# Antibody Fv designs against a halobacterial HTH protein

Target, an HTH domain-containing protein from Halobacteria (possibly a single domain of it): MDRKQRILQALEDADQPLSTNQVADTVDEHWKSVNDDLHEMLAEGEVAKKELSNRLTWWWDREIPL

Starting antibody Fv: VH: QVQLQESGPGLVKPSETLSLTCTVSGGSSSSIIKIYGWIRQPPGKGLEWIGSIYNSGFTNYNPSLKSRVTISVDTSKNQFSLKMNSMTAADTAVYYCARADIVKKKIGGKKTTTRKFYWGQGTLVTVSS VL: QSALTQPPSVSGAPGQRVAISCTGSSAFIGPGTYVHWYQQLPRTAPKLLIYGNNKRPSGVPDRFSGSQSGTSASLVITGLQPEDEADYFCQSWDASNLHPVFGTGTKVTVL

The predicted pose of the binder on its target:
């Protein structure tokens, strides 16, 4: 799978929001590459972001309506 | 099949605390529980999201309600709950519990992921003297 | 004042096609958003009908379809049946706060 697909799978499998660092660790990729991908995916509507405890927290799969 | 059932008092006095429990029954071991939620619907009106709790314990609440709402999960009892303090007549509504699951299956060697969404039947909570 | 506006009612005869719109600002519906749809039969709980703009959960007939374009989303029912008489709600997310917001609701009447 390509890196964006692995990011989506990591967010889908997580039972909490993930930070950029947690996503990068999960998919075993550099933080900057993952951050760039997440911002592209945000623009494409596949993920969302939310501030949590003074950090951006990557919102998982936006297709879950709760 | 997964079934959700709300339980709790149907009548609450003003200023008191509402306490509702959602009991989950049935289900498949192949299902991954993702998130639990509470939604309400005032009579004759639309739906309002109250809050959600992730399977990990992370919570997210409607900002207009956040100061008086607590959602929690008791996995040993297959239950999750809603507490809402300082009830007023404006809080009269049907209260629904809900849950979203991820189901992963192999069909013909292909992995598939589906999302299943469950709602309880709802319970009317009236706030009156 | 709902962020997501729907027509109050639509109607059709059995077998016909009806469409329900859901409109909002680009903060709620636009490029990069997902819209969900619920069916609420009389005196019952809502049932998720469409998620992620156009995906059907298991058990939802393929005569229900969803789409999103611009600042509008649409639920389409083809082959309208008497049991489709219900209220239909769209739902999206507040882009700033990552929480659900629901549309105003549409009553579908089968003539």
């Amino acid at each position: 799978m390509d890196r964006k697909q692995r990011i989506l799978q990591a967010l889908e499998d997580a039972d909490q929001p993930l930070s950029t660092n947690q996503v990068a660790d999960t998919v075993d990729e550099h933080w900057k590459s993952v951050n760039d991908d997440l911002h592209e995916m945000l623009a494409e509507g596949e993920v969302a972001k939310k501030e949590l405890s003074n950090r951006l927290t990557w919102w998982w799969d936006r297709e879950i309506p709760l | 099949q997964v079934q959700l059932q709300e339980s709790g008092p149907g009548l609450v006095k003003p200023s008191e605390t509402l306490s509702l429990t959602c009991t989950v029954s049935g289900g498949s071991s192949s299902s991954i529980i993702k998130i639990y939620g509470w939604i309400r619907q005032p009579p004759g009106k639309g739906l309002e999201w109250i809050g959600s709790i992730y399977n990990s314990g992370f919570t997210n609440y409607n900002p207009s309600l956040k100061s008086r709402v607590t959602i929690s999960v008791d996995t040993s009892k297959n239950q999750f709950s809603l507490k809402m303090n300082s009830m007023t007549a404006a809080d009269t509504a049907v209260y629904y519990c809900a849950r979203a699951d991820i189901v992963k299956k192999k069909i013909g060697g292909k992995k598939t992921t589906t999302r299943k969404f469950y709602w309880g039947q709802g319970t009317l909570v009236t706030v009156s003297s | 004042q709902s962020a997501l506006t729907q027509p109050p009612s639509v109607s059709g005869a059995p077998g016909q096609r009806v469409a329900i719109s859901c409109t909002g600002s680009s903060a709620f519906i636009g490029p990069g958003t997902y819209v969900h749809w619920y069916q609420q039969l009389p005196r019952t709980a809502p049932k998720l009908l469409i998620y992620g703009n156009n995906k059907r959960p298991s058990g939802v007939p393929d005569r229900f379809s969803g789409s999103q374009s611009g600042t509008s989303a649409s639920l389409v029912i083809t082959g309208l049946q008497p049991e489709d008489e219900a209220d239909y709600f769209c739902q999206s997310w507040d882009a700033s706060n990552l929480h659900p917001v629901f549309g105003t609701g549409t009553k579908v009447t089968v003539l």

The starting Fv covered the target's Q16–P17 loop, a strand surface including K49, K50, L52 and W59, and the C-terminal tail from D61 to L66. CDR-H2 faced the loop and nearby strand, while CDR-H3 and the light chain surrounded the tail. Numbering is sequential along each chain.

All structures and binding effects described here were computed, and none was measured in a laboratory. Each design was compared with the template, the best design up to that point, which was initially the starting Fv.

## The heavy-chain loops and the edge of CDR-L3

Heavy-chain T59S weakened predicted binding. T59, in CDR-H2, had no steady contact with the target, and the variant could not be placed reliably, so contacts did not explain the result. Threonine favors extended backbones more than serine does, and may have helped hold the local shape.

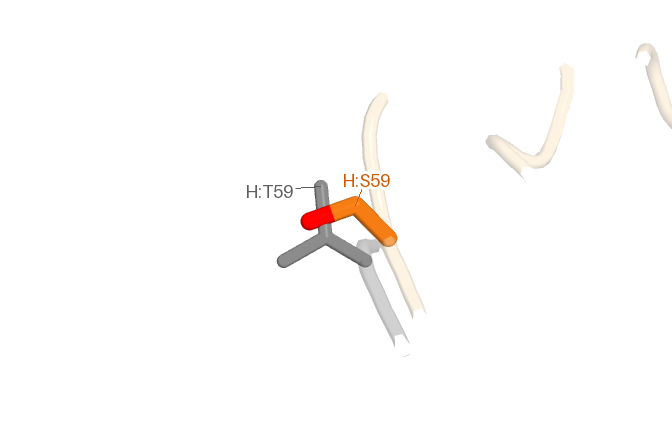
Heavy-chain T59S, with the old side chain in gray and the new one in orange; target residues, blue in these close-ups, were too distant to be drawn here. These views use one predicted model apiece and draw its polar contacts as dashes; the text goes by what most predictions agree on, which may be fewer bonds.

Heavy-chain K34S and Y54N together made predicted binding far weaker. K34, in CDR-H1, had made no lasting contact, whereas Y54, in CDR-H2, had rested against the target's Q16 and P17. The variant's pose was uncertain. Trading a broad ring for a small polar amide plausibly removed useful packing, but the effects of the two swaps could not be separated.

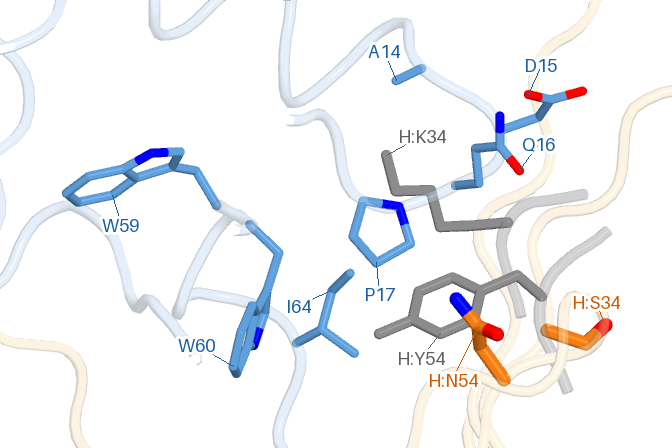
Heavy-chain K34S and Y54N, with target residues including Q16, P17 and W59.

Predicted binding was also weaker with light-chain A95R, in CDR-L3. The alanine had only grazed the target's K49, and no dependable pose emerged with arginine. A long, positive side chain may have been a poor neighbor for that lysine.

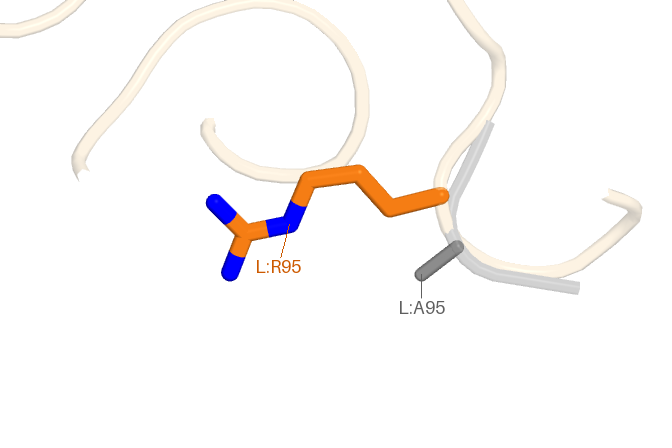
Light-chain A95R, with no target residue near enough to be drawn.

Swapping heavy-chain R115 for lysine (R115K) gave weaker predicted binding. This CDR-H3 arginine had packed against the target's D61 and formed salt bridges with D61 and E63, while the lysine variant had no trustworthy placement. Charge alone was apparently insufficient. Arginine's flat guanidinium group can share hydrogen bonds between carboxylates more readily than lysine's single amino group.

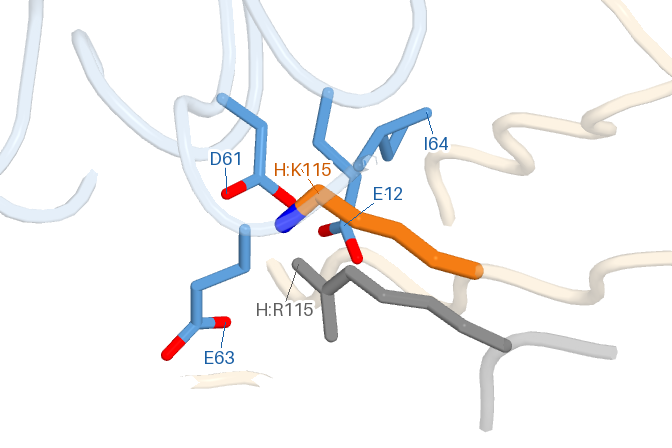
Heavy-chain R115K laid onto the template's pose, with target D61, E63 and I64.

## CDR-H2 at the Q16–P17 loop

With heavy-chain S56T, predicted binding became weaker. The serine had sat against the target's Q16, and the variant's position on the target was unresolved. Threonine keeps the hydroxyl but adds a methyl branch, which may have crowded the contact or strained the CDR-H2 turn.

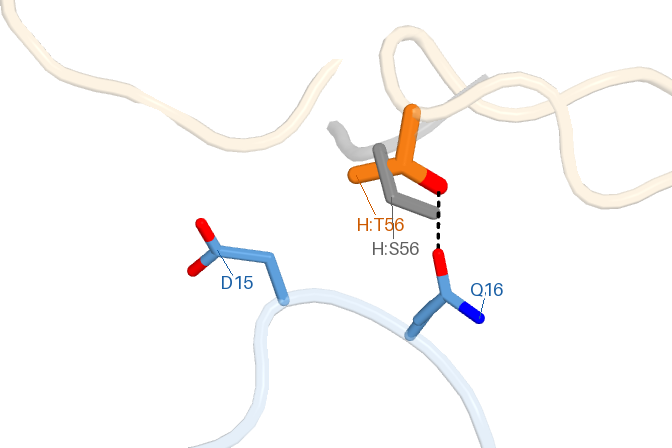
Heavy-chain S56T beside target D15 and Q16.

Heavy-chain Y54M left predicted binding about the same. Where tyrosine had touched the target's Q16 and P17, methionine lay against P17 and W59. Elsewhere, heavy-chain K111 gained a salt bridge with target D13 and heavy-chain T113 met target W60, while light-chain W93 and L98 lost their packing on W59. A flexible, nonpolar side chain could apparently stand in for the ring, but the swap was not kept.

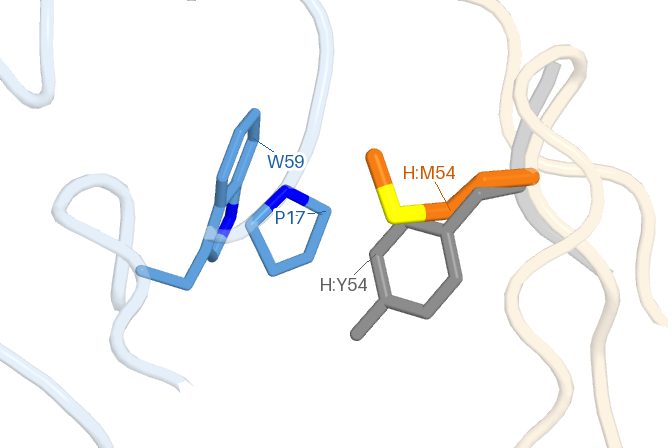
Heavy-chain Y54M, with the old binder laid onto the new pose, beside target P17 and W59.

Heavy-chain Y54D, at the same position, gave far weaker predicted binding. No reliable pose replaced the tyrosine's fit against the target's Q16 and P17. Aspartate offers little nonpolar surface, and it would probably have put a negative charge near the target's acidic D15.

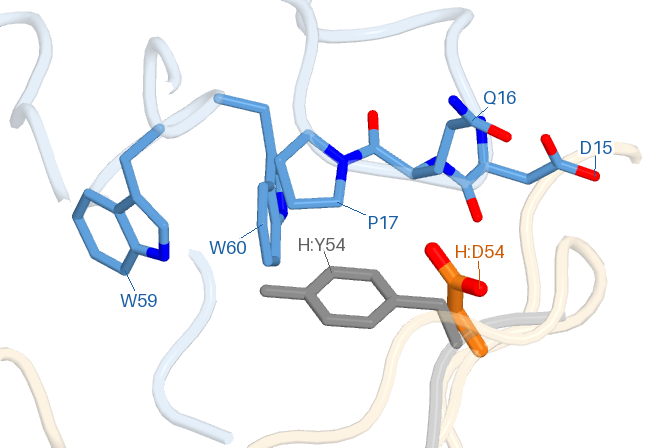
Heavy-chain Y54D laid onto the template's pose, with target D15, Q16, P17 and W59.

For heavy-chain Y54H, predicted binding was weaker, and the pose was again doubtful. Histidine retains a ring, but a smaller and more polar one than the tyrosine that had covered the target's Q16 and P17. Since methionine had been tolerated, nonpolar bulk seemed to matter more here than aromatic character.

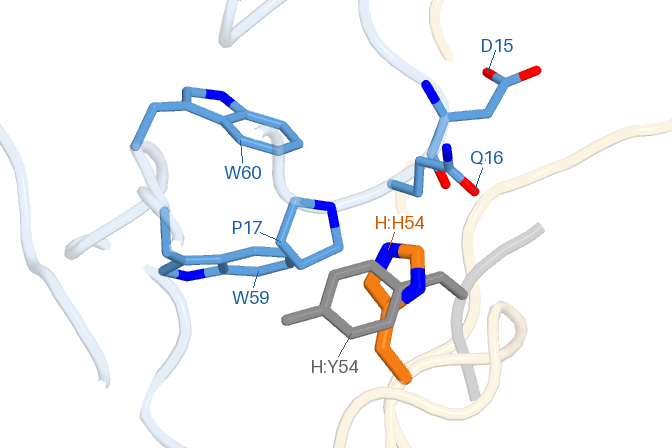
Heavy-chain Y54H among target D15, Q16, P17 and W59.

## The light chain at the C-terminal tail

The light-chain pair H36R and Q91Y produced little change in predicted binding. H36, in CDR-L1, had packed against the target's E63 and P65, whereas arginine only brushed the stretch from E63 to L66. Q91, in CDR-L3, had packed on P65 and hydrogen-bonded to its backbone, and tyrosine bonded to the backbone of L66 instead.

Heavy-chain I102 gained contact with target W59, and light-chain A95 with target R62. However, heavy-chain Y54 and F58 came away from Q16, and heavy-chain F117 from P65. These gains and losses may have roughly cancelled, and the template stayed as it was.

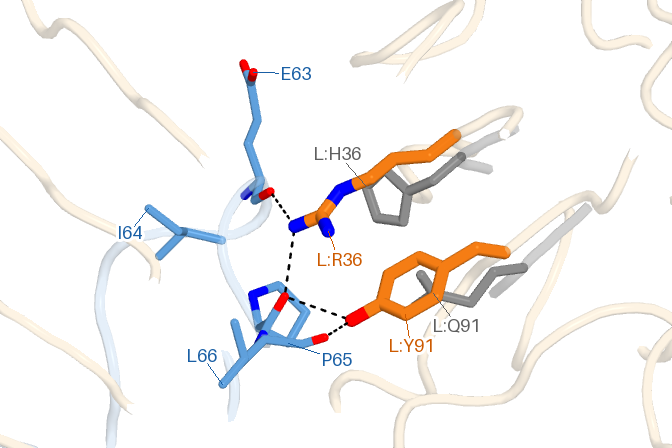
Light-chain H36R and Q91Y, with the old binder laid onto the new pose, along target E63, I64, P65 and L66.

## The CDR-H2 turn

Heavy-chain S56D led to weaker predicted binding. Serine's contact with the target's Q16 gave way to a model too uncertain to interpret. Aspartate is larger and may also have been repelled by the target's neighboring D15.

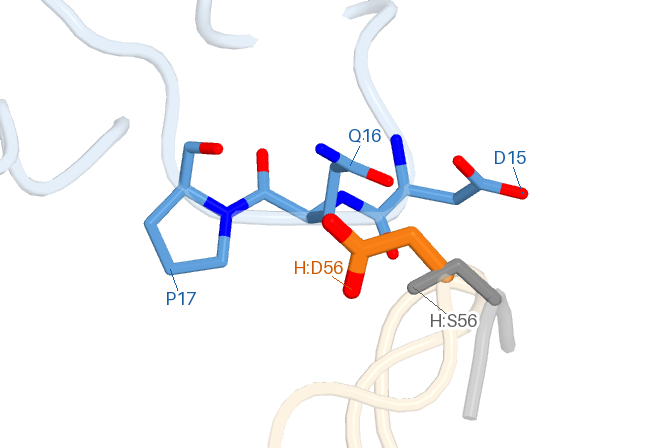
Heavy-chain S56D laid onto the template's pose, with target D15, Q16 and P17.

Predicted binding was weaker with heavy-chain S56Y as well, and the variant had no convincing pose. Branched, acidic and aromatic replacements had now all fared worse than serine. Each was larger, which suggested that space against the target's Q16 was limited or that the turn needed a small residue.

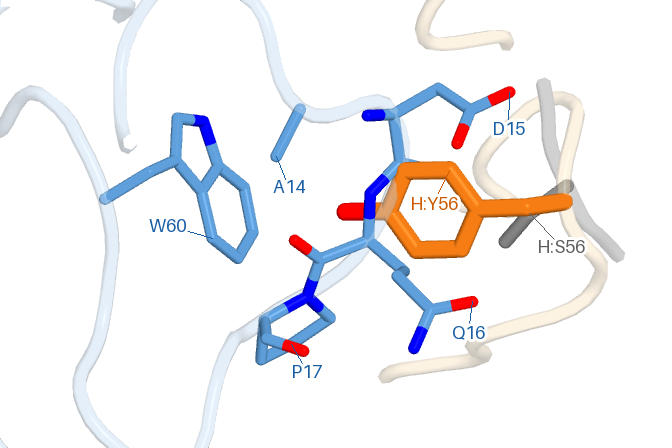
Heavy-chain S56Y laid onto the template's pose, with target residues including D15, Q16 and P17.

Next door, heavy-chain N55D weakened predicted binding. The asparagine had no persistent target contact and the variant could not be positioned with confidence, so no specific lost interaction accounted for this. The swap changes shape very little, which left the new negative charge near the target's D15 as a possible cause.

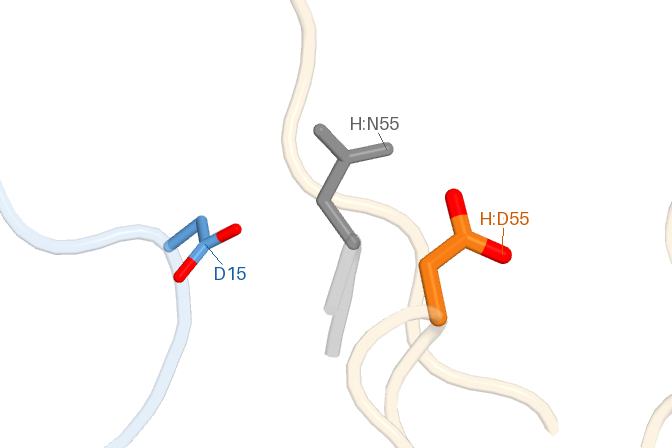
Heavy-chain N55D near target D15.

## CDR-L3 and CDR-H2 along the target's strands

Light-chain A95G made no appreciable difference to predicted binding. Alanine had scarcely reached the target's K49, while glycine formed a backbone-to-backbone hydrogen bond with it. Glycine's extra flexibility may have offset that bond. Taken with A95R, this suggested a preference for small residues here, and the template kept its alanine.

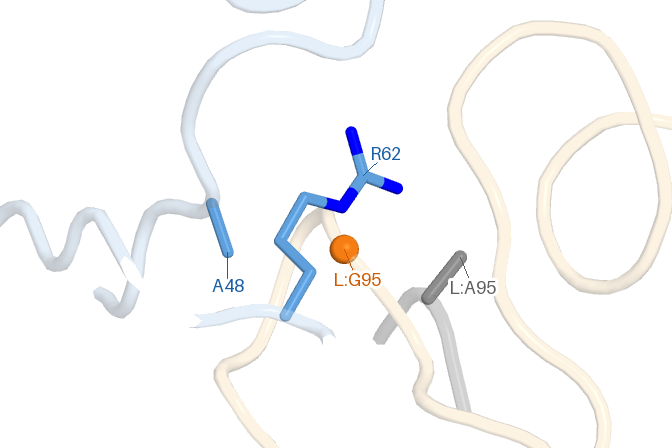
Light-chain A95G with target A48 and R62.

Heavy-chain Y54F and N60D, both in CDR-H2, together made predicted binding stronger. F54 kept the tyrosine's contacts with the target's Q16 and P17 and added W59. N60 had hydrogen-bonded to the target's K50, whereas D60 formed a salt bridge with it and packed against L52. Heavy-chain I102 also reached W59, while light-chain W93 lost contact with W59 and light-chain P100 with L66.

Removing the hydroxyl fitted the apparent nonpolar preference at position 54, and this aspartate, unlike those tried near D15, had a positive partner. Neither swap was tested alone, so neither could take the credit. Both were carried into the new template.

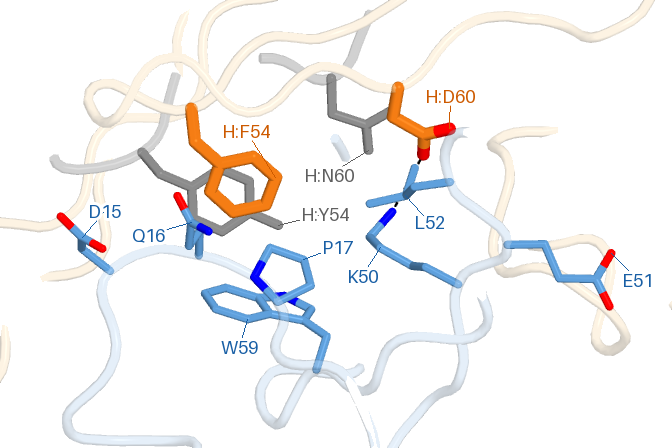
Heavy-chain Y54F and N60D, with target residues including Q16, P17, K50, L52 and W59.

On that template, heavy-chain F58L gave stronger predicted binding and was carried forward. Leucine packed against the target's Q16 and L52, just as phenylalanine had. Meanwhile, heavy-chain D60 lost its salt bridge with K50, and heavy-chain I35 and A100 lost their contacts with L66 and I64, respectively. The contacts therefore did not explain the gain, although the smaller side chain may have fitted more easily between loop and strand.

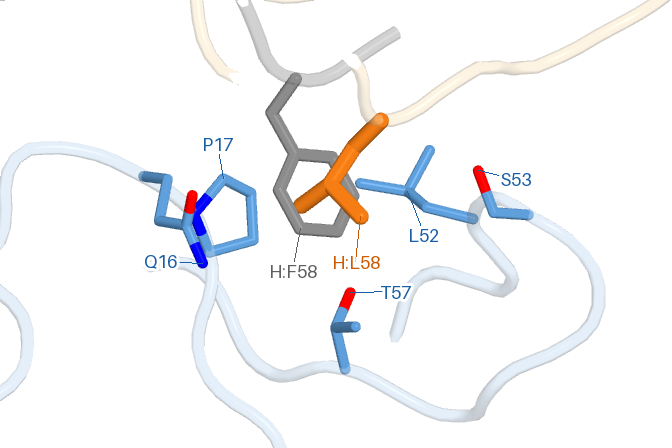
Heavy-chain F58L, with target residues including Q16, P17 and L52.

Predicted binding grew stronger again with light-chain L98F, in CDR-L3. Leucine had packed only against the target's K50. Phenylalanine lay against L42, A48 and R62 and made a backbone hydrogen bond to K50, so the larger ring appeared to cover a patch that leucine had left unused. In the heavy chain, I35 regained L66, L58 reached P17, and D60 recovered its salt bridge with K50. This design became the template.

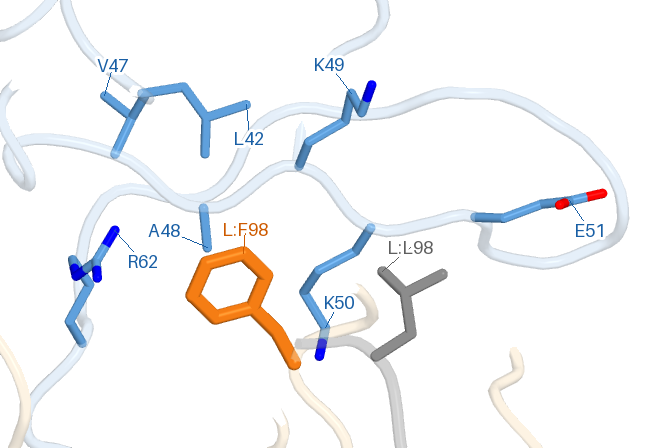
Light-chain L98F, with target residues including L42, A48, K50 and R62.

## CDR-H3 beside W60

With heavy-chain K106L and T113V, predicted binding was essentially unchanged. Neither lysine nor leucine at 106 held a steady target contact. T113 had skimmed the target's W60, and the similarly shaped but nonpolar valine packed against it. Contact with target L66 passed from heavy-chain I35 to heavy-chain A98. The added nonpolar surface brought no clear net benefit, and the pair was not kept.

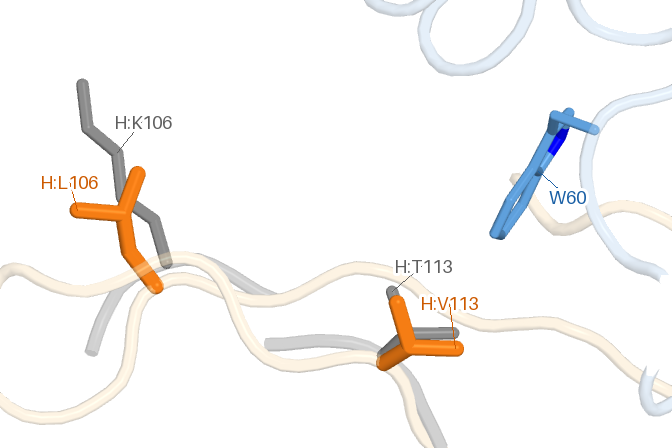
Heavy-chain K106L and T113V, with target W60.

## The interface as a whole

The best design carried heavy-chain Y54F, F58L and N60D with light-chain L98F. Its predicted binding was far stronger than that of the starting Fv, and its interface was modelled with confidence.

Best design: VH: QVQLQESGPGLVKPSETLSLTCTVSGGSSSSIIKIYGWIRQPPGKGLEWIGSIFNSGLTDYNPSLKSRVTISVDTSKNQFSLKMNSMTAADTAVYYCARADIVKKKIGGKKTTTRKFYWGQGTLVTVSS VL: QSALTQPPSVSGAPGQRVAISCTGSSAFIGPGTYVHWYQQLPRTAPKLLIYGNNKRPSGVPDRFSGSQSGTSASLVITGLQPEDEADYFCQSWDASNFHPVFGTGTKVTVL

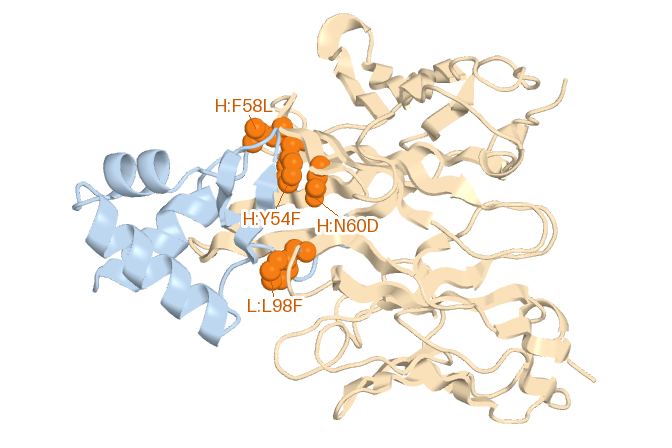
The whole final complex, with the target in pale blue, the binder in pale orange and the side chains that differ from the start as orange spheres.

The predictions favored nonpolar packing over the target's P17, L52 and W59, supplied by phenylalanine at heavy-chain 54 and leucine at heavy-chain 58. They also favored phenylalanine at light-chain 98, against target L42, A48 and R62. Serine suited heavy-chain 56, where it hydrogen-bonded to Q16 in the best design. Threonine was preferred to serine at heavy-chain 59 and ultimately hydrogen-bonded to target S53.

Charges were favored where they had partners: arginine at heavy-chain 115 for D61 and E63 and, as part of a paired swap, aspartate at heavy-chain 60 for K50. Light-chain K55 and heavy-chain K111 made further salt bridges, with E63 and D13. The tail's I64, P65 and L66 were enclosed by residues including heavy-chain I35, I102 and F117 and light-chain H36, Q91 and W93, although most of these were never varied.

The predictions argued against acidic residues at heavy-chain 54 to 56, near the target's D15, and against smaller polar side chains at 54. They also disfavored anything bulkier than serine at heavy-chain 56, lysine at heavy-chain 115, and arginine at light-chain 95.